# Designing a nanobody against a YtzH-like protein

The target was a YtzH-like protein from Bacillaceae, or possibly one domain of it. The binder, a nanobody (VHH), was modelled against a largely helical site on its surface. Every structure and outcome described here came from computation, and none was measured in an assay.

Target sequence: MTLTTNHLLTLLQDILHEQSSELQADVSEYQQIKRLVKTMMANNSISNETLLQLLPEIYNYGRLGENAQNMEELIHSNKDNIEQWLHAIDETTLQ

Starting binder sequence: QVQLVESGGGLVQSGDSLRLSCTASGRAVENLIVGWYRQAPGKRRELVADIFPGGITVYADSVKGRFTISRDNTKDTVYLQMNSLKPEDTAVYYCNAFDGLTGRDYWGKGTQVTVSS

Structure prediction before any mutation:
């Protein structure tokens, strides 16, 4: 793998933060969320238990977003979840 | 390179069960994300279930409680046990494997499941 775990987490964090801030997204961003999560789970690269338990939820969010009719509505309904995910990512990168 | 062969599809009646199998070659299945997708005529392909390295599973809401994904690492095979089948489960079911080392998806050719009322 050519990217480190911290690089993958930073990319995921950037996407989630921008979606939550702007209430906008496109299909490619959701596809990217899915692939980032799949890569980290396939690598077994996450040791933080809280984040590890949340990865399937983030993956499912990507699946829903990729097929969403109204992405603004999906982001809004998930704002608390996104905040929780961003917090767990911060804790993992801070150690 | 990963090759996938699905089997177990068929014609059944509403309420019946079927078990689909997906056998992988080229990589050990325990190191892949393996999933079942389905596509009904005129619809987009949708995820049915995934199984991740380490055994975590994810299901589509429409199949939770009725379908179970499982893995036999000694046979490099992933199963989808489909119980309480409904006509709306009628579709071609595809096996997918995702390889985290290469970032590639691999797909089987699909197996037809038809559920009559």
């Amino acid at each position: 793998m050519t990217l480190t775990t911290n690089h993958l987490l930073t990319l995921l964090q950037d996407i989630l933060h921008e979606q939550s801030s702007e209430l906008q997204a496109d299909v490619s961003e959701y596809q990217q969320i899915k692939r980032l999560v799949k890569t980290m789970m396939a690598n077994n690269s996450i040791s933080n238990e809280t984040l590890l338990q949340l990865l399937p939820e983030i993956y499912n969010y990507g699946r829903l977003g990729e097929n969403a009719q109204n992405m603004e509505e999906l982001i809004h309904s998930n704002k608390d979840n996104i905040e929780q995910w961003l917090h767990a990512i911060d804790e993992t990168t801070l150690q | 390179q990963v090759q996938l062969v699905e089997s177990g599809g068929g014609l059944v009646q509403s309420g019946d069960s079927l078990r689909l199998s997906c056998t992988a070659s080229g990589r050990a299945v325990e190191n892949l994300i393996v999933g079942w997708y389905r596509q009904a005529p005129g619809k987009r392909r949708e995820l049915v279930a995934d199984i991740f390295p380490g055994g975590i599973t994810v299901y589509a809401d429409s199949v939770k409680g009725r379908f179970t994904i499982s893995r036999d690492n000694t046979k490099d095979t992933v199963y989808l046990q489909m119980n309480s089948l409904k006509p709306e489960d009628t579709a071609v079911y595809y096996c997918n494997a995702f390889d985290g080392l290469t970032g590639r998806d691999y797909w089987g050719k699909g197996t037809q499941v038809t559920v009559s009322s």

Residues are numbered sequentially along each chain, not by an antibody scheme. In the starting model, the binder's CDR3 loop addressed a basic stretch of helix: Phe98 lay against target Arg35, Lys38 and Thr39, Asp105 formed salt bridges with target Arg35 and Lys38, and the Gly103 backbone hydrogen-bonded to target Arg35. In CDR1, Ile33 touched target Lys38 and Ala42. In CDR2, Asp50 hydrogen-bonded to target Tyr59, Phe52 met target Met41 and Tyr59, and Ile56 rested on target Pro56. Framework Leu47 contacted target Arg63.

Each round mutated the best design so far and was compared with it.

## Round 1: p.Val58Phe and p.Gly103Gln

The predicted binding outcome for p.Val58Phe with p.Gly103Gln was a large gain. In CDR2, Val58 had only grazed target Arg63, whereas phenylalanine lay against target Pro56, Tyr59 and Arg63. Binder Gln103 kept the backbone hydrogen bond to target Arg35, packed against target Thr2 and Thr39, and hydrogen-bonded to the backbone of target Leu3. Elsewhere, binder Phe52 reached target Lys38 and binder Leu101 reached target Asn43, while binder Leu47 left target Arg63.

Both larger side chains plausibly filled unused space, although their contributions could not be separated. Both were carried forward.

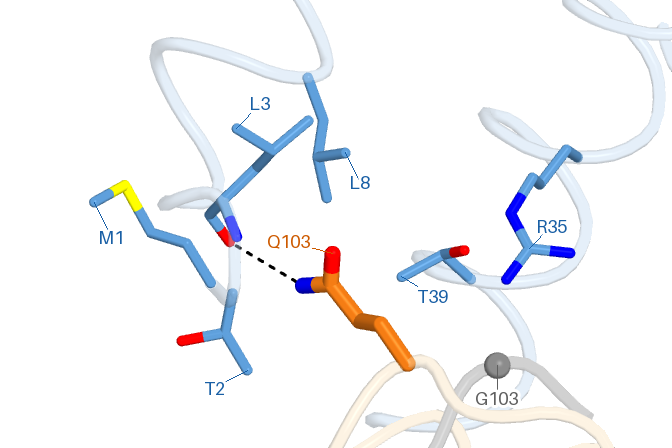
The p.Gly103Gln site near target Thr2, Leu3, Arg35 and Thr39, with the old residue gray, the new one orange and target residues blue. The close-ups each come from a single predicted structure, whose polar contacts are dashed; the text goes by what most predictions agree on, which may be fewer bonds.

## Round 2: p.Leu101Tyr

With p.Leu101Tyr on the binder, predicted affinity increased. Leucine at this CDR3 position had simply rested against target Asn43. Tyrosine preserved that contact and added hydrogen bonds to the target's Asn43 backbone and to Asn44. A ring bearing a hydroxyl probably suited this polar junction of helix and loop better than a plain hydrocarbon did. The mutation was kept.

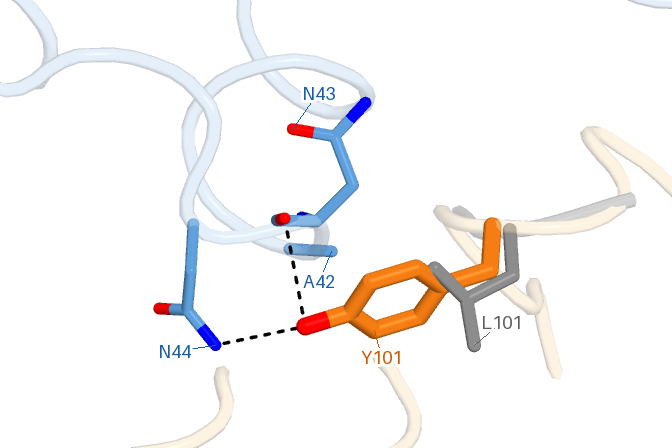
The p.Leu101Tyr site beside target Ala42, Asn43 and Asn44.

## Round 3: p.Asp105Gln

The expected effect of p.Asp105Gln on affinity was strongly detrimental. Binder Asp105 had formed a salt bridge with target Arg35, and the glutamine variant could not be placed reliably on the target. Glutamine is polar but longer and uncharged, which suggested that the charge pairing helped anchor CDR3. Aspartate was retained.

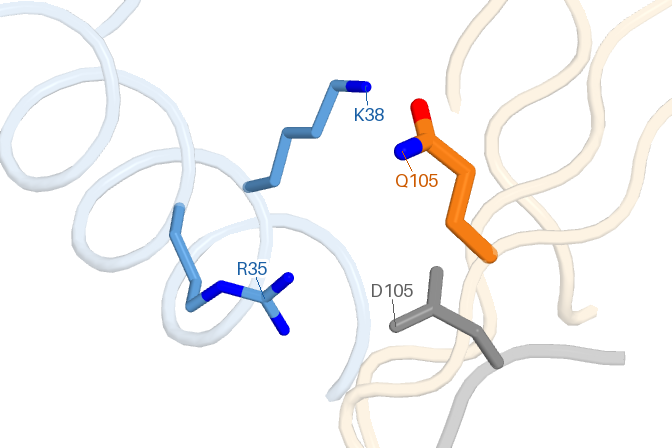
The p.Asp105Gln site with target Arg35 and Lys38.

## Round 4: p.Phe58Ala and p.Tyr101Gln

Following p.Phe58Ala and p.Tyr101Gln, the binder's computed affinity decreased sharply. Binder Phe58 had covered target Pro56 and Tyr59, and binder Tyr101 had bonded to target Asn43 and Asn44. No dependable complex emerged without them. Removing a ring from both CDR2 and CDR3 may have loosened separate parts of the interface, but neither mutation could be blamed individually. Both were discarded.

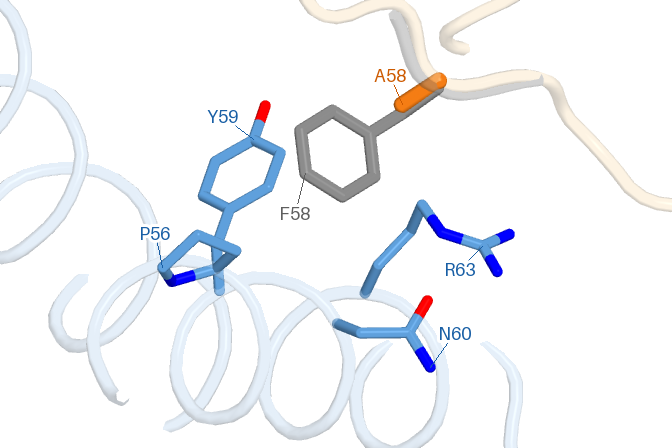
The p.Phe58Ala site, with the variant laid onto the earlier pose, near target Pro56, Tyr59, Asn60 and Arg63.

## Round 5: p.Phe98Tyr and p.Tyr101Pro

The modelled binding outcome for p.Phe98Tyr with p.Tyr101Pro was a loss. Binder Tyr98 kept the ring's contacts with target Arg35, Lys38 and Thr39 and added a hydrogen bond to that threonine. Binder Pro101, however, only brushed target Thr2 and Asn43, giving up tyrosine's hydrogen bonds. That sacrifice may have outweighed the new bond, though neither change was tested alone. Neither was kept.

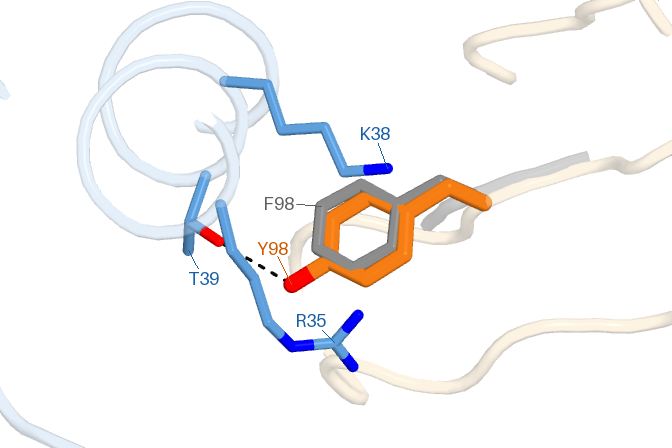
The p.Phe98Tyr site with target Arg35, Lys38 and Thr39.

## Round 6: p.Tyr101Leu and p.Gln103Asp

With p.Tyr101Leu and p.Gln103Asp on the binder, predicted affinity fell steeply. The pair removed the side chains that had bonded to target Asn43, Asn44 and Leu3, and the binder's position became uncertain. Since binder Leu101 had been accommodated in round 1, aspartate probably added to the damage, perhaps because it is shorter than glutamine and its charged side chain cannot donate a hydrogen bond. Both were dropped.

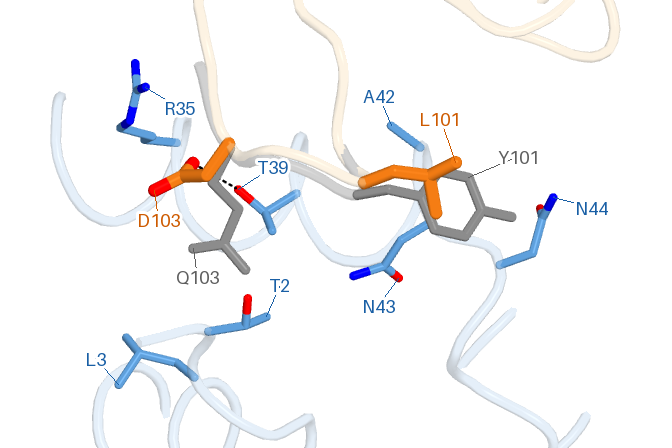
The p.Gln103Asp and p.Tyr101Leu sites with target Thr2, Leu3, Arg35, Thr39, Asn43 and Asn44.

## Round 7: p.Gly100Pro and p.Gln103Leu

The computed effect of p.Gly100Pro with p.Gln103Leu on affinity was severely detrimental. Binder Gly100 had skimmed target Thr39, Ala42 and Asn43, and proline settled against Ala42. Binder Leu103 still engaged target Arg35 and Thr39 but lost Thr2 and Leu3. In addition, binder Phe98 left target Thr39, and binder Tyr101 lost its hydrogen bonds. Leucine lacks glutamine's bonding amide, and rigid proline may have distorted CDR3. The pair was rejected.

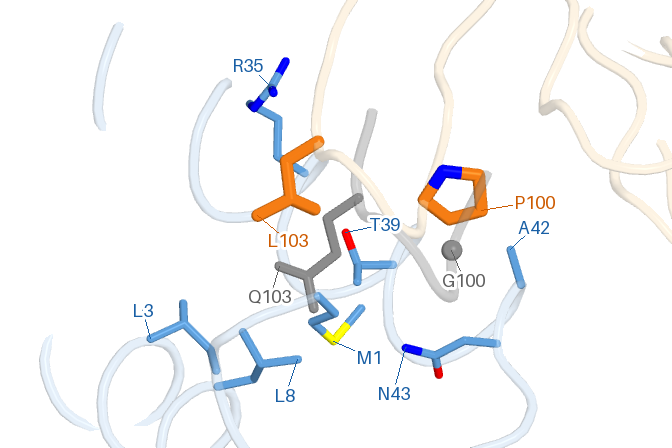
The p.Gln103Leu and p.Gly100Pro sites with target Leu3, Arg35, Thr39, Ala42 and Asn43.

## Round 8: p.Ile56Phe and p.Gly100Ser

After p.Ile56Phe and p.Gly100Ser, expected affinity for the target decreased greatly. Binder Ile56 had rested on target Pro56, while binder Gly100 lay close to the target helix around Ala42. Either enlargement could have caused crowding, but the variant gave no trustworthy arrangement from which to identify a cause. Neither was adopted.

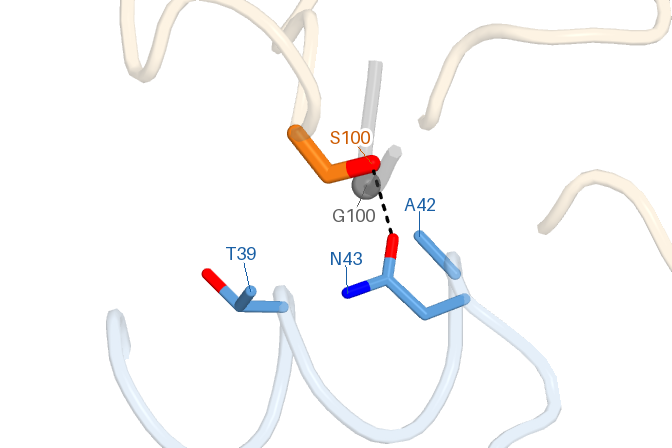
The p.Gly100Ser site beside target Thr39, Ala42 and Asn43.

## Round 9: p.Phe52Leu

The predicted binding outcome for p.Phe52Leu was a large loss. The CDR2 phenylalanine had spanned target Lys38, Met41 and Tyr59. Leucine no longer reached Lys38, and the hydrogen bond from binder Tyr101 to target Asn44 also disappeared. Hydrophobicity alone seemed insufficient where a broad, flat ring had bridged separate stretches of the target. Phenylalanine stayed.

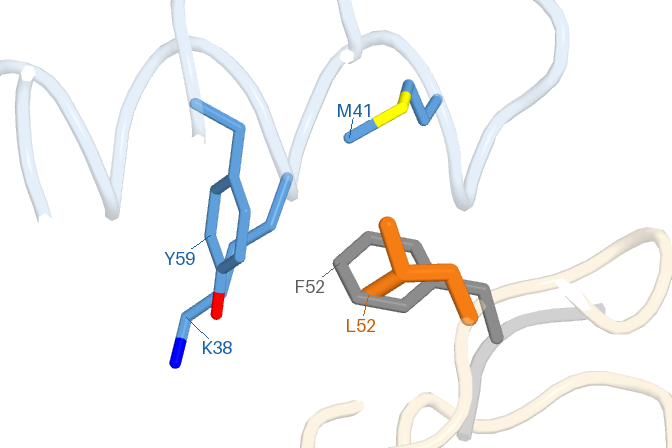
The p.Phe52Leu site among target Lys38, Met41 and Tyr59.

## Round 10: p.Phe98Trp

With p.Phe98Trp on the binder, modelled affinity dropped sharply. Binder Phe98 had fitted against target Arg35, Lys38 and Thr39, where the long basic side chains offer hydrocarbon stems for a ring to lie on. The tryptophan variant found no convincing placement, possibly because its fused rings were too bulky. It was set aside.

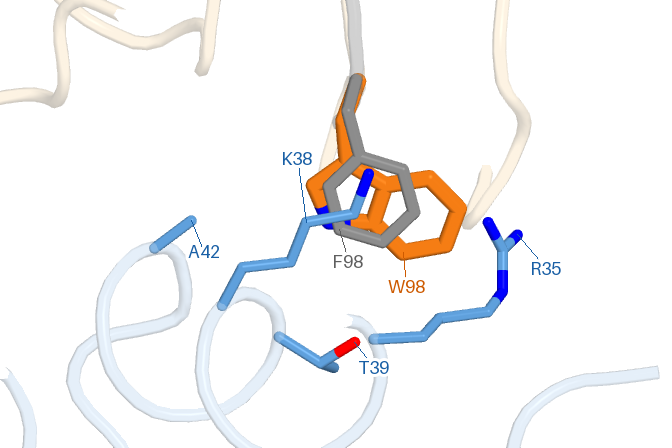
The p.Phe98Trp variant laid onto the earlier pose, with target Arg35, Lys38, Thr39 and Ala42.

## Round 11: p.Phe58His and p.Tyr101Lys

The expected effect of p.Phe58His with p.Tyr101Lys on affinity was highly detrimental. Binder His58 touched target Tyr59 and Arg63 but not Pro56. Binder Lys101 merely grazed target Thr2 and Asn43, without tyrosine's hydrogen bonds. A regained salt bridge between binder Asp105 and target Lys38 did not compensate. The smaller, more polar histidine and the flexible lysine may each have fitted less closely, and neither was kept.

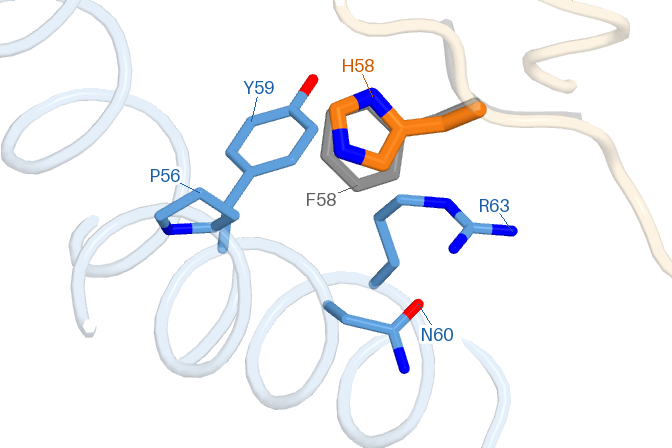
The p.Phe58His site with target Pro56, Tyr59, Asn60 and Arg63.

## Round 12: p.Ile33Val

Following p.Ile33Val, the binder's predicted affinity increased. This CDR1 isoleucine had contacted target Lys38 and Ala42, whereas valine, one carbon smaller, contacted only Lys38. The contacts did not explain the gain, although trimming the side chain may have let neighbouring loops settle more comfortably. Valine was carried forward.

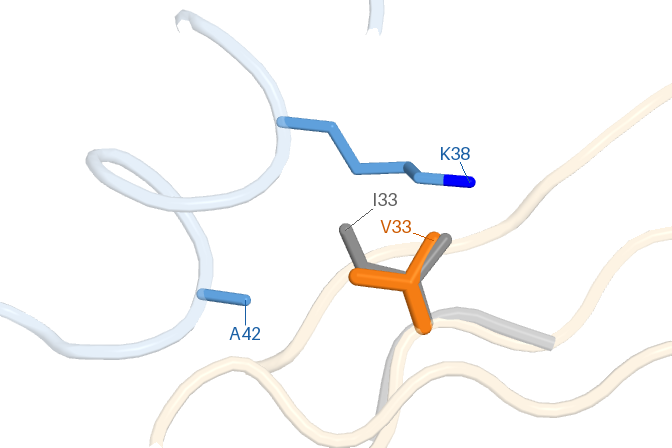
The p.Ile33Val site beside target Lys38 and Ala42.

## Round 13: p.Asp50Val and p.Ile56Leu

The computed binding outcome for p.Asp50Val with p.Ile56Leu was a heavy loss. Valine could not reproduce the hydrogen bond from binder Asp50 to target Tyr59, and leucine altered the branching of the side chain facing target Pro56. The missing bond was a plausible cause, but the changes came together and left no well-defined complex. Both were discarded.

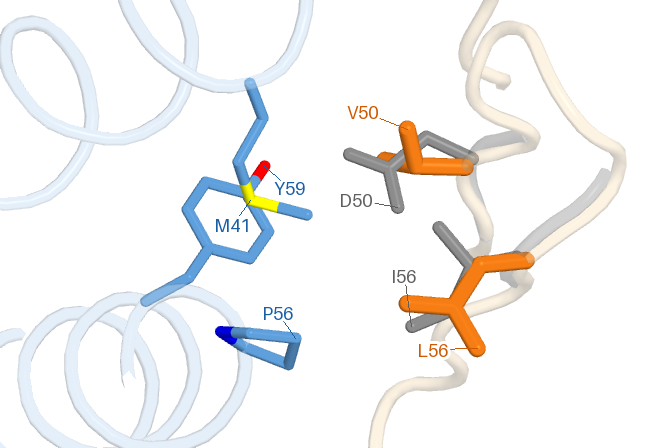
The p.Ile56Leu and p.Asp50Val variant laid onto the earlier pose, with target Met41, Pro56 and Tyr59.

## Round 14: p.Ile56Met

With p.Ile56Met on the binder, predicted affinity roughly matched that of the best design so far. Methionine rested on target Pro56 as isoleucine had, suggesting that either nonpolar chain could cover the proline ring. With no clear advantage to the change, isoleucine remained.

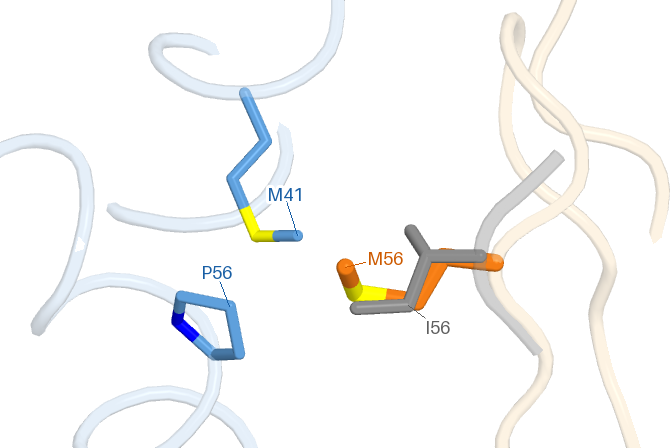
The p.Ile56Met site with target Met41 and Pro56.

## Round 15: p.Tyr59Met

For p.Tyr59Met, essentially no effect on affinity was expected. The binder's own Tyr59, in CDR2, had hydrogen-bonded to target Arg63 through its backbone, and methionine did the same. A main-chain contact probably made the side chain's identity less important. Tyrosine was retained.

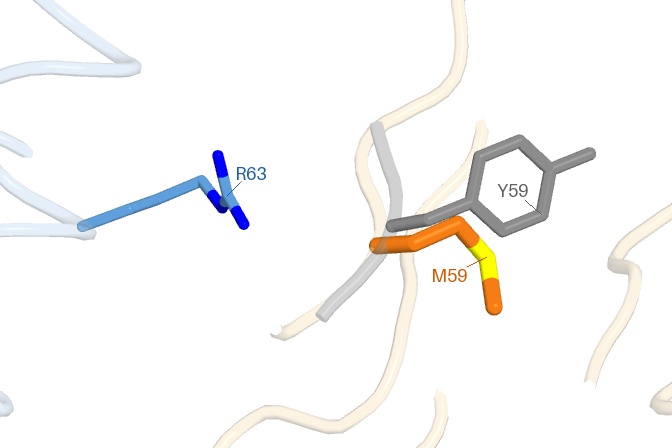
The binder's p.Tyr59Met site beside target Arg63.

## Round 16: p.Phe98Leu

After p.Phe98Leu, modelled affinity for the target decreased. Leucine held on to target Lys38 but lost Arg35 and Thr39, and binder Phe58 lost a contact it had by then made with target Met41. Binder Val33 reached target Ala42 and binder Tyr37 hydrogen-bonded to target Lys38, without making up the difference. Together with round 10, this suggested a space sized for a single aromatic ring. Phenylalanine stayed.

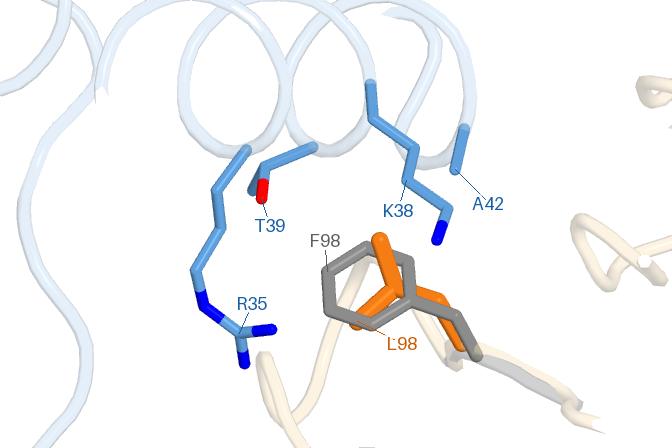
The p.Phe98Leu site with target Arg35, Lys38, Thr39 and Ala42.

## Round 17: p.Phe52Val

The predicted binding outcome for p.Phe52Val was a major loss. With a short, branched chain replacing the ring that had spanned target Lys38, Met41 and Tyr59, the binder could not be positioned with confidence. As with leucine in round 9, inadequate reach and surface were the likely reasons. The mutation was rejected.

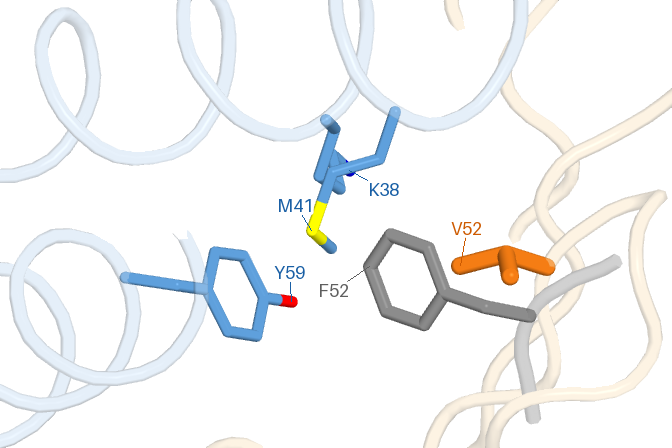
The p.Phe52Val site among target Lys38, Met41 and Tyr59.

## Round 18: p.Asp50Leu and p.Phe58Trp

With p.Asp50Leu and p.Phe58Trp on the binder, computed affinity fell greatly. Binder Leu50 lay against target Met41 and Pro56 instead of bonding to target Tyr59, and binder Trp58 kept target Pro56 but lost Met41 and Tyr59. The whole binder shifted: its Val33 exchanged target Lys38 for Met41 and Ala42, its Tyr37 met target Arg63, and its Phe52 left target Lys38 and Tyr59. The new packing apparently could not replace the network around target Tyr59. Neither mutation was kept.

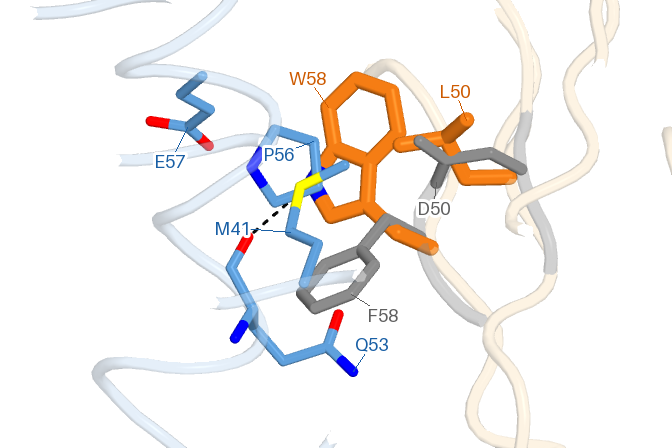
The p.Phe58Trp and p.Asp50Leu sites, with the old binder laid onto the new pose, near target Met41, Gln53, Pro56 and Glu57.

## Round 19: p.Asp50Leu and p.Thr102Val

The expected effect of p.Asp50Leu with p.Thr102Val on affinity was strongly detrimental. Binder Asp50 had bonded to target Tyr59, whereas Thr102 in CDR3 had scarcely reached target Thr2. The variant yielded no reliable complex. Rounds 13 and 18 also pointed toward the loss of aspartate, although it was never replaced alone. Both mutations were dropped.

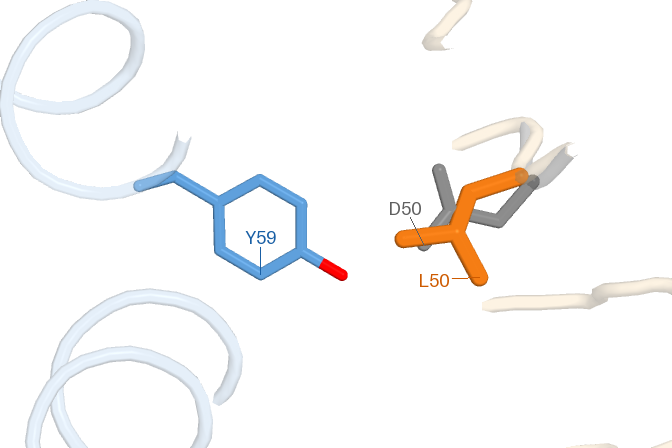
The p.Asp50Leu site, with the variant laid onto the earlier pose, beside target Tyr59.

## The best design and what the target favored

The best design overall emerged in round 12 and carried p.Ile33Val, p.Val58Phe, p.Leu101Tyr and p.Gly103Gln. It was predicted to bind far better than the starting nanobody, with a confidently modelled interface.

Final binder sequence: QVQLVESGGGLVQSGDSLRLSCTASGRAVENLVVGWYRQAPGKRRELVADIFPGGITFYADSVKGRFTISRDNTKDTVYLQMNSLKPEDTAVYYCNAFDGYTQRDYWGKGTQVTVSS

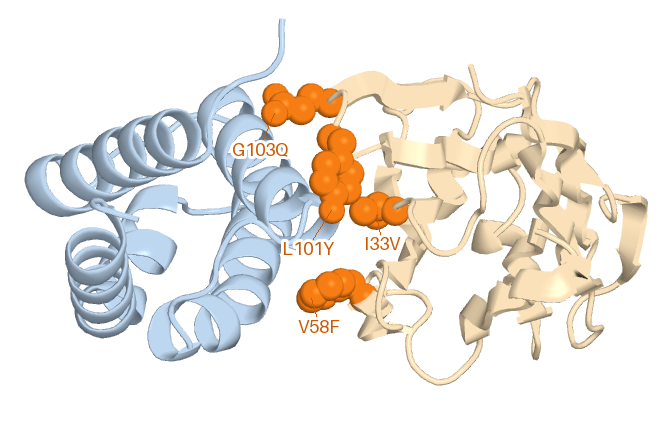
The whole final complex, with the target pale blue, the binder pale orange and side chains that differ from the start as orange spheres.

Along the target's basic helix, the predictions favored phenylalanine at binder position 98, aspartate at 105 to pair with target Arg35, and a compact valine at 33 against target Lys38. Toward the target's loops, they favored side chains able both to pack and to hydrogen-bond to backbone: binder Tyr101 at target Asn43 and binder Gln103 at target Leu3.

Around target Met41, Pro56 and Tyr59, they favored phenylalanines at binder positions 52 and 58, a hydrogen-bonding aspartate at 50, and isoleucine or methionine at 56. The backbone of binder residue 59 bonded to target Arg63 with either side chain tried, and framework Arg44 formed a salt bridge with target Glu66.

Single mutations in the binder argued against smaller aliphatic residues at 52, leucine or tryptophan at 98, and neutral glutamine at 105. Paired mutations argued, less conclusively, against nonpolar residues at 50 and against replacing Phe58, Gly100, Tyr101 or Gln103. Overall, the predictions favored closely fitted aromatic rings supported by specific polar contacts over added bulk or hydrophobicity alone.